# Shaping a minibinder for an anti-anti-sigma factor

The target is an anti-anti-sigma factor from Nocardioides, or possibly one domain of it.

Target sequence: MQRNGIGLRQIKEEPEFWGTDGFRQEVRVGGGEEHAMDIITDGAVMVLQGDFDARSTFQVRDVLYGQLAAYGDVVVDLSGVTVVDMTALRLLAAASRRTAHDGHHLTLRDCSPIVRRMLHLSRLARVVELERVRASA

Starting binder: SEEEEEEEFERESRRIKRMVREAVEEHGLDSERAIRKLAREIVKEFGFSPEQEKSIYSLVEYLVAQELQ

A model of the two together, with the target as the first chain:
Amino acid sequence: MQRNGIGLRQIKEEPEFWGTDGFRQEVRVGGGEEHAMDIITDGAVMVLQGDFDARSTFQVRDVLYGQLAAYGDVVVDLSGVTVVDMTALRLLAAASRRTAHDGHHLTLRDCSPIVRRMLHLSRLARVVELERVRASA
Amino acid sequence: SEEEEEEEFERESRRIKRMVREAVEEHGLDSERAIRKLAREIVKEFGFSPEQEKSIYSLVEYLVAQELQ
């Protein structure tokens, strides 16, 4: 018996009012013990939780480009990302270049030290835009 | 500070890229096993955690590919 292939699960869209005008989606990449990531959209904000690597990059790409098409300017929140690889970072860089070419901004929120180190080491830090939070505000 | 942190990352980046370049020039780094060994050395020397080894492996693969162009 050969199936169970990609354990992709997408939660059916249910409009739950969040006190904002955002459209919310929740996509689960992998199932059970094969779970790699949850992708949560709330309007122009896209939250990634879990492993952002080759196992999840294909689905992240699909959701991300859908969000970019819908909103133009998108924020990708990486605060919940524990593992990354170069496939994932190259996806973000390619999306950033395309978004900038279209006159819009793809912004990365809450990059961990490992993500920032890898962006610098790969010379992709100048291609992506990191959200900056001023401490003196 | 953010500026000090970025400067440290740039110095670290230069050191790691030098390690990769030297390994490619001396040994070729044309096998998965050799790349994995270099990645483990980088994890240990630069204070990455064991959970980050896969990330560093993918980075070394990327850097090696850049050197072989």
């Amino acid at each position: 018996m050969q199936r169970n292939g990609i354990g992709l699960r997408q939660i059916k869209e249910e409009p739950e009012f969040w006190g904002t005008d955002g459209f919310r989606q929740e996509v689960r990449v992998g199932g059970g013990e094969e779970h790699a990531m949850d992708i949560i959209t709330d309007g122009a904000v896209m939250v990634l939780q879990g492993d952002f690597d080759a196992r999840s990059t294909f689905q992240v790409r699909d959701v991300l480009y859908g969000q970019l098409a819908a909103y133009g300017d998108v924020v990708v929140d990486l605060s919940g990302v524990t593992v990354v690889d170069m496939t994932a970072l190259r996806l973000l860089a390619a999306a950033s270049r395309r978004t900038a070419h279209d006159g819009h901004h793809l912004t990365l929120r809450d990059c961990s030290p490992i993500v920032r180190r890898m962006l610098h080491l790969s010379r992709l830090a100048r291609v992506v835009e990191l959200e900056r939070v001023r401490a003196s505000a | 500070s953010e500026e000090e942190e970025e400067e440290e990352f740039e110095r670290e980046s230069r050191r790691i890229k030098r390690m990769v370049r030297e390994a490619v020039e001396e040994h070729g780094l044309d096998s998965e096993r050799a790349i994995r060994k270099l990645a483990r050395e980088i994890v240990k020397e630069f204070g990455f955690s064991p959970e980050q080894e896969k990330s560093i492996y993918s980075l070394v693969e990327y850097l090696v590919a850049q050197e072989l162009q």

Nothing here is measured: every structure and outcome is a computed prediction.

The binder has 69 residues, and every residue numbered higher belongs to the target. Binder helix 1 lies along a target helix, with Phe9 against Arg116, Arg117 and His120, Glu12 in a salt bridge with Arg117, and Ser13 and Ile16 against Leu121. Phe48, in a loop, covers Ile114 and Arg117. On helix 3, Ser55 and Ser58 hydrogen-bond to the backbone of Val84 and Met86 respectively, Leu59 touches Met86 and Leu121, and Tyr62 meets Met86, Arg90 and Ser122.

Each round edits the best design so far, called the reference, and is judged against it. Edits carry forward only when the variant ranks higher.

## Helix 1 and the helix 3 face

Problem: What happens with E12K on helix 1 and L59E on helix 3?

Solution: The variant ranks far lower. It has no reliable pose, so its contacts cannot be read. Lysine may repel Arg117, Glu12's former partner, while glutamate probably suits Leu59's nonpolar surroundings poorly.

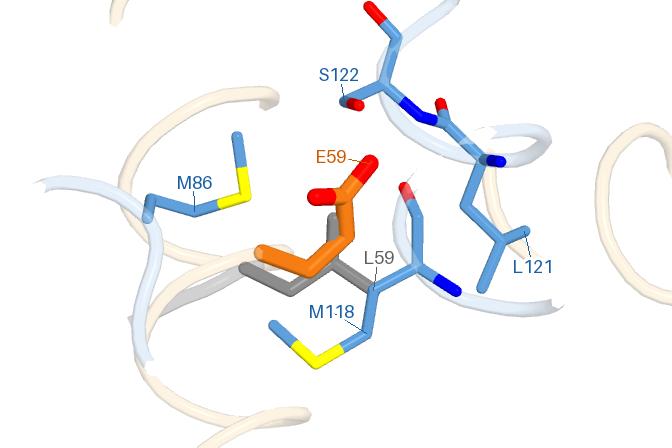
L59E overlaid on the earlier pose, with the old side chain gray, the new one orange, and target Met86, Met118, Leu121 and Ser122 blue. In every panel, a dashed line is a polar contact in that particular model; only those that persist from model to model count as bonds in the text.

Problem: How do F9H and I16N, both on helix 1, fare?

Solution: Predicted affinity decreases. His9 loses phenylalanine's packing against Arg116, Arg117 and His120, and Asn16 lets go of Leu121. Lost hydrophobic contact at either position could be responsible.

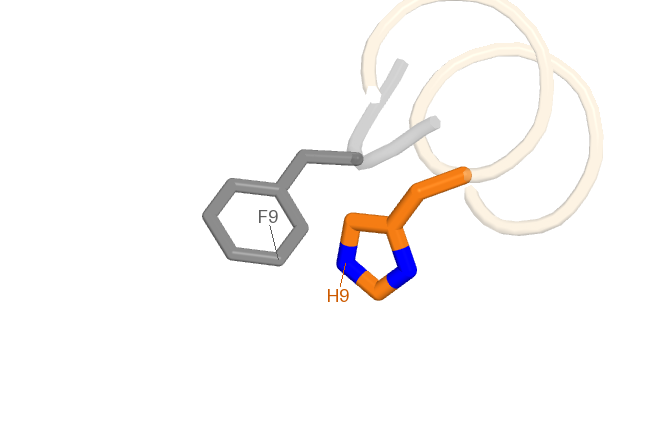
F9H, with the old binder overlaid on the new pose and no target residue near enough to draw.

Problem: What does E12W do on the same helix?

Solution: The ranking hardly moves. Tryptophan packs against Arg117 in place of the salt bridge, which suggests that this charge pair is replaceable.

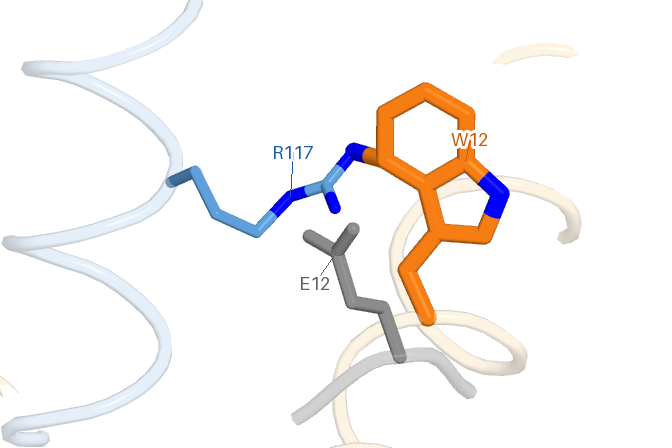
E12W beside target Arg117.

Problem: What follows from E6N on helix 1 with S58K on helix 3?

Solution: The pair is predicted to weaken binding. Position 6 only grazes the target before and after. Lys58 gives up serine's packing against Asp85 and its hydrogen bond to the Met86 backbone, making it the likelier cause.

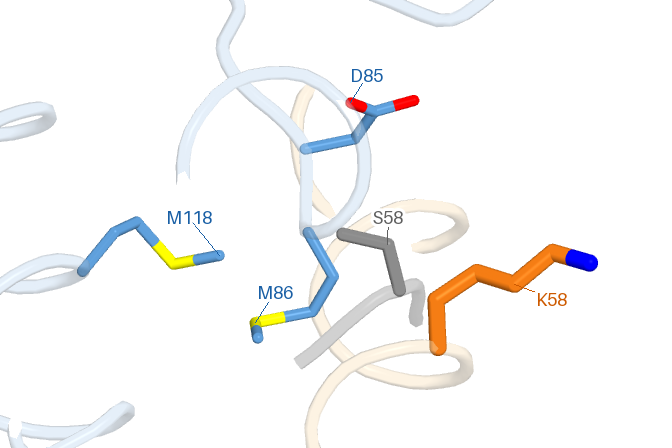
S58K beside target Asp85, Met86 and Met118.

## The loop and helix 3

Problem: What does F48L do in the loop?

Solution: It ranks higher and becomes the reference. Phenylalanine packed against Ile114 and Arg117, whereas leucine only brushes Ile114. Meanwhile Ile56 gains packing against Ile114, and Glu12 against Arg117. The smaller residue may let its neighbours settle, although other contacts disappear, including Glu5's salt bridge to Arg116.

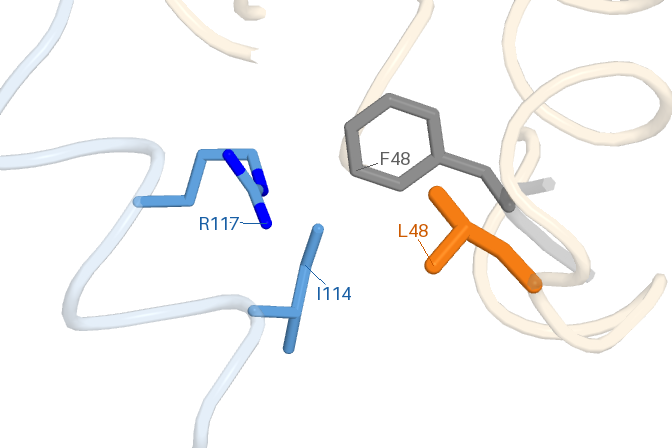
F48L beside target Ile114 and Arg117.

Problem: How does helix 3 take S55F with Y62H?

Solution: Predicted affinity decreases. Phe55 touches more of the target, including Leu89, but loses serine's bond to the Val84 backbone, and the pose shifts. His62 only skims Met86 and Arg90, where tyrosine packed. Bulk at position 55 may be displacing the helix.

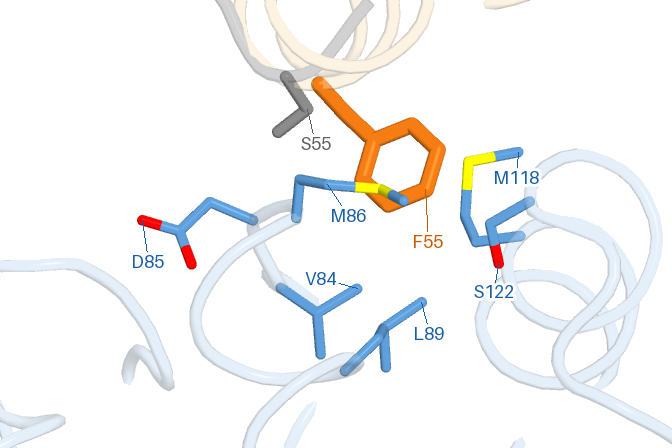
S55F, with the old binder overlaid on the new pose, among target Val84, Asp85, Met86, Leu89, Met118 and Ser122.

Problem: And Y57F, also on helix 3?

Solution: Predicted affinity is essentially unchanged. Neither ring makes lasting contact with the target, so the hydroxyl seems unimportant to the interface.

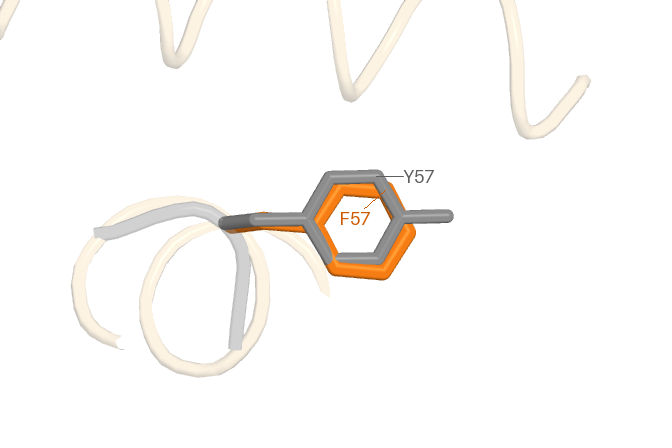
Y57F, with no target residue near enough to draw.

## Along the target's Ile114 to Leu121 stretch

Problem: What comes of F9L on helix 1?

Solution: It ranks lower. Leucine keeps Arg117 and His120 but no longer reaches Arg116. A broad, flat ring probably covers this surface better than a branched chain.

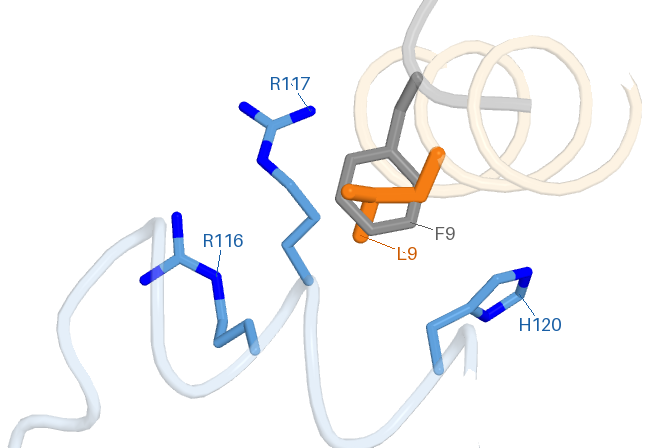
F9L beside target Arg116, Arg117 and His120.

Problem: What about L48R in the loop with L59Y on helix 3?

Solution: Predicted affinity decreases sharply. Where Leu48 brushed Ile114, Arg48 brings its positive charge against Arg117. Tyr59 gains a hydrogen bond to the Leu121 backbone but loses leucine's contact with Met118. Repulsion, poorer packing or both could explain the drop.

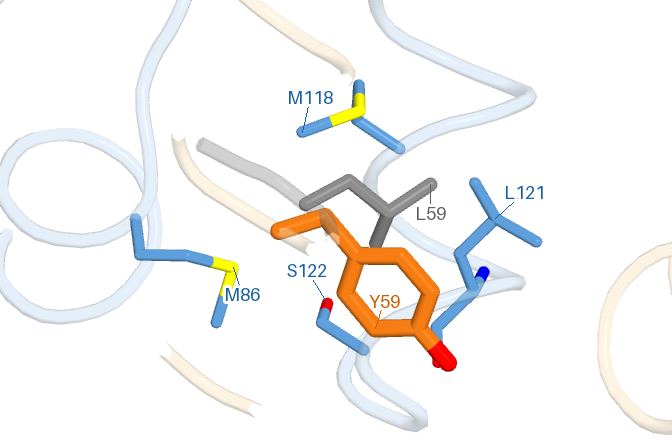
L59Y among target Met86, Met118, Leu121 and Ser122.

Problem: How do the helix 3 neighbours S55L and I56M fare?

Solution: They rank far lower. Leu55 still touches Val84 and Met118 but lacks the backbone hydrogen bond, Met56 loses isoleucine's hold on Ile114, and the binder shifts. Either loss could unseat the helix.

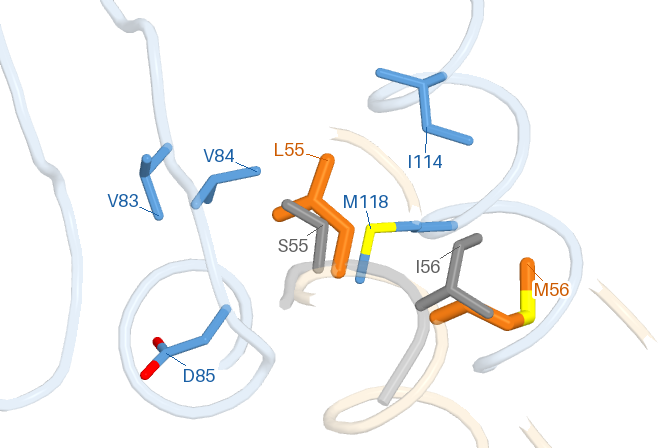
S55L and I56M among target Val83, Val84, Asp85, Ile114 and Met118.

Problem: What do E10Q on helix 1 and L63Y on helix 3 bring?

Solution: They are predicted to weaken binding greatly. Gln10 loses glutamate's hydrogen bond to His120. Tyr63 bonds to the backbone of Leu121, which leucine only grazed, while Lys17 loses its packing there. The larger ring may disturb that patch, but neither edit is tested alone.

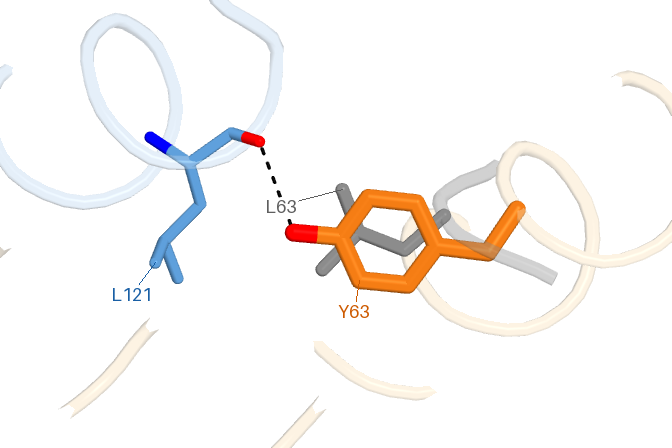
L63Y beside target Leu121.

Problem: What results from E12L on helix 1 with E51L on helix 3?

Solution: The variant ranks lower. Leu12 gives up both the salt bridge and close packing with Arg117, while position 51 stays at the fringe near Val83. Since tryptophan was tolerated, position 12 may need some firm contact with Arg117, of either kind.

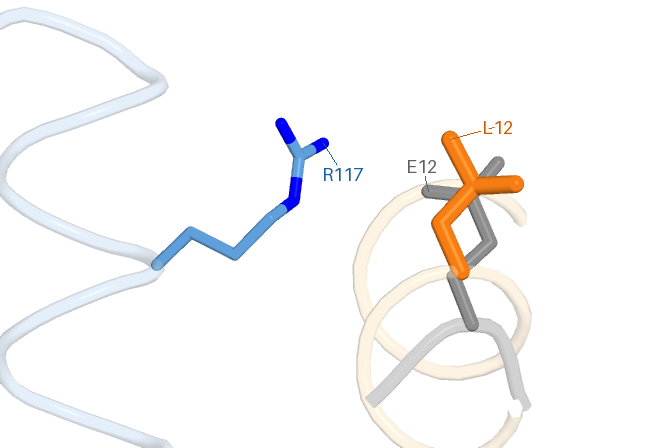
E12L beside target Arg117.

Problem: Where do E10R on helix 1 and L59I on helix 3 leave the design?

Solution: It ranks about level, and the reference stays. Arg10 loses the bond to His120, while Ile59 keeps Met118 and Leu121 and adds Met86 and Ser122. The edits may each be neutral, or they may cancel.

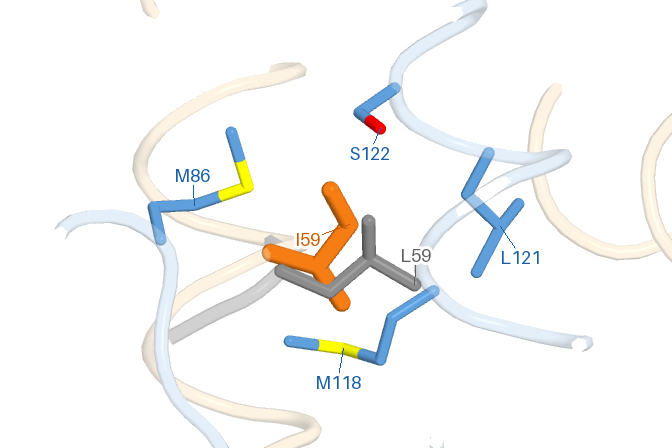
L59I among target Met86, Met118, Leu121 and Ser122.

Problem: What is the effect of F9Y on helix 1?

Solution: Predicted affinity decreases steeply. Tyrosine packs against the same residues, although the backbone hydrogen bond with Arg117 is lost and salt bridges appear elsewhere. The hydroxyl may be hard to accommodate, but the contacts do not explain so large a fall.

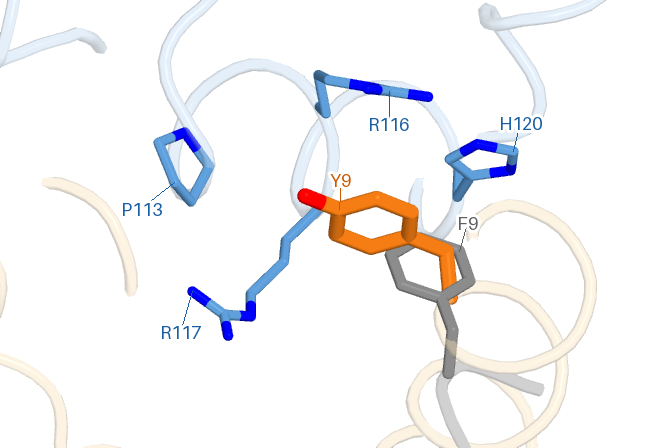
F9Y beside target Pro113, Arg116, Arg117 and His120.

## Around the target's Val84 to Arg90 stretch

Problem: How does S58D fare on helix 3?

Solution: It is predicted to weaken binding. Aspartate keeps serine's bond to the Met86 backbone but sets a negative charge beside Asp85, so repulsion is the likely cost.

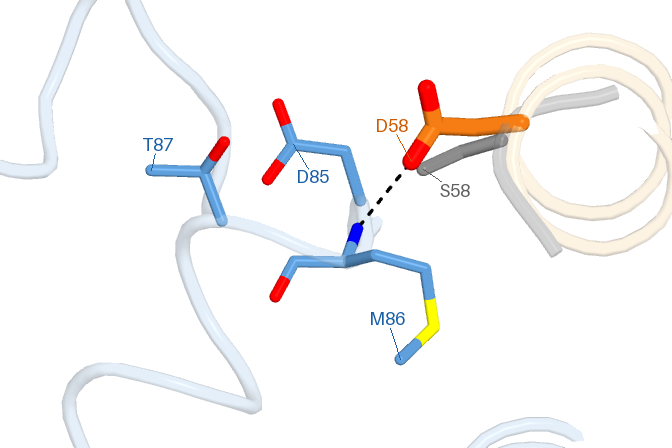
S58D beside target Asp85, Met86 and Thr87.

Problem: What happens with L48Y in the loop and Y62H on helix 3?

Solution: Predicted affinity increases, and both edits enter the reference. Tyr48 packs against Ile114, which leucine only brushed, and hydrogen-bonds to Arg117. His62 keeps Met86 and Ser122 and exchanges packing against Arg90 for a hydrogen bond. Both neutral rings can accept a bond from arginine, which may explain the gain, but neither can be credited alone.

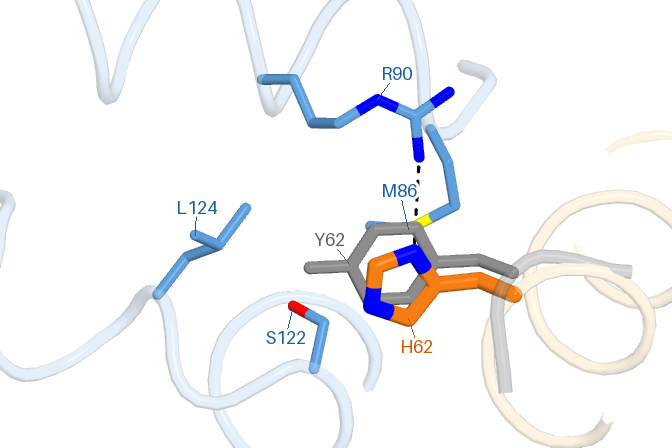
Y62H among target Met86, Arg90, Ser122 and Leu124.

Problem: What does S55W do on helix 3?

Solution: It ranks far lower. Tryptophan retains a bond to the Val84 backbone and contact with Met118, yet the pose shifts, and Phe9 and Ser13 lose their hydrogen bonds with Arg117. Every variant with a larger residue here moves the binder, suggesting that size matters even when the bond survives.

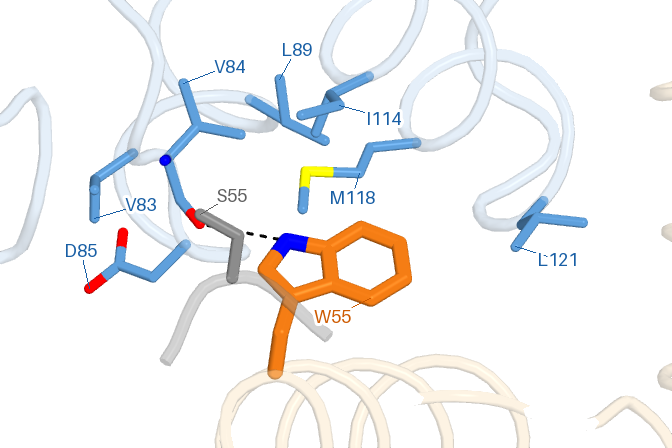
S55W among target Val83, Val84, Asp85, Leu89, Ile114, Met118 and Leu121.

## The whole interface

The best design carries F48Y, reached by way of leucine, and Y62H. It ranks far higher than the start, and its interface is predicted with confidence.

Final binder: SEEEEEEEFERESRRIKRMVREAVEEHGLDSERAIRKLAREIVKEFGYSPEQEKSIYSLVEHLVAQELQ

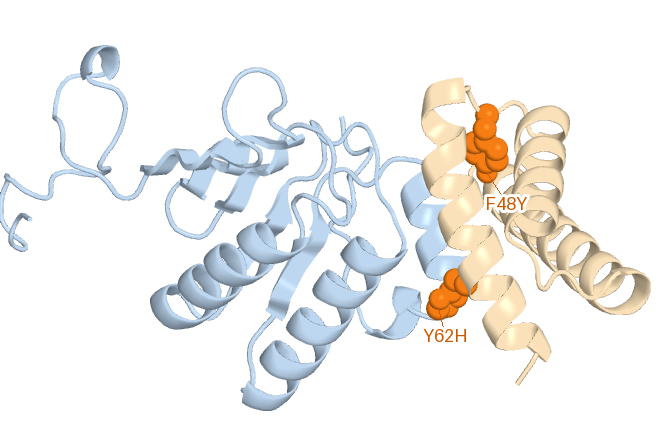
The final complex, with the target pale blue, the binder pale orange and the side chains that differ from the start as orange spheres.

The predictions favor a binder that covers the target's Ile114, Met118 and Leu121 with nonpolar side chains and offers hydrogen bonds to the nearby arginines. Position 9 does best with phenylalanine, and position 12 appears to need a side chain that engages Arg117. Small serines suit positions 55 and 58, close to the target's backbone. On the evidence of paired edits, isoleucine suits position 56, leucine or isoleucine suits position 59, and Tyr48 with His62 suits Arg117 and Arg90.

The same predictions argue against bulk at position 55, even an added hydroxyl on Phe9, and negative charge beside Asp85. Less directly, they disfavor positive charge beside Arg117 and charged or aromatic residues at position 59.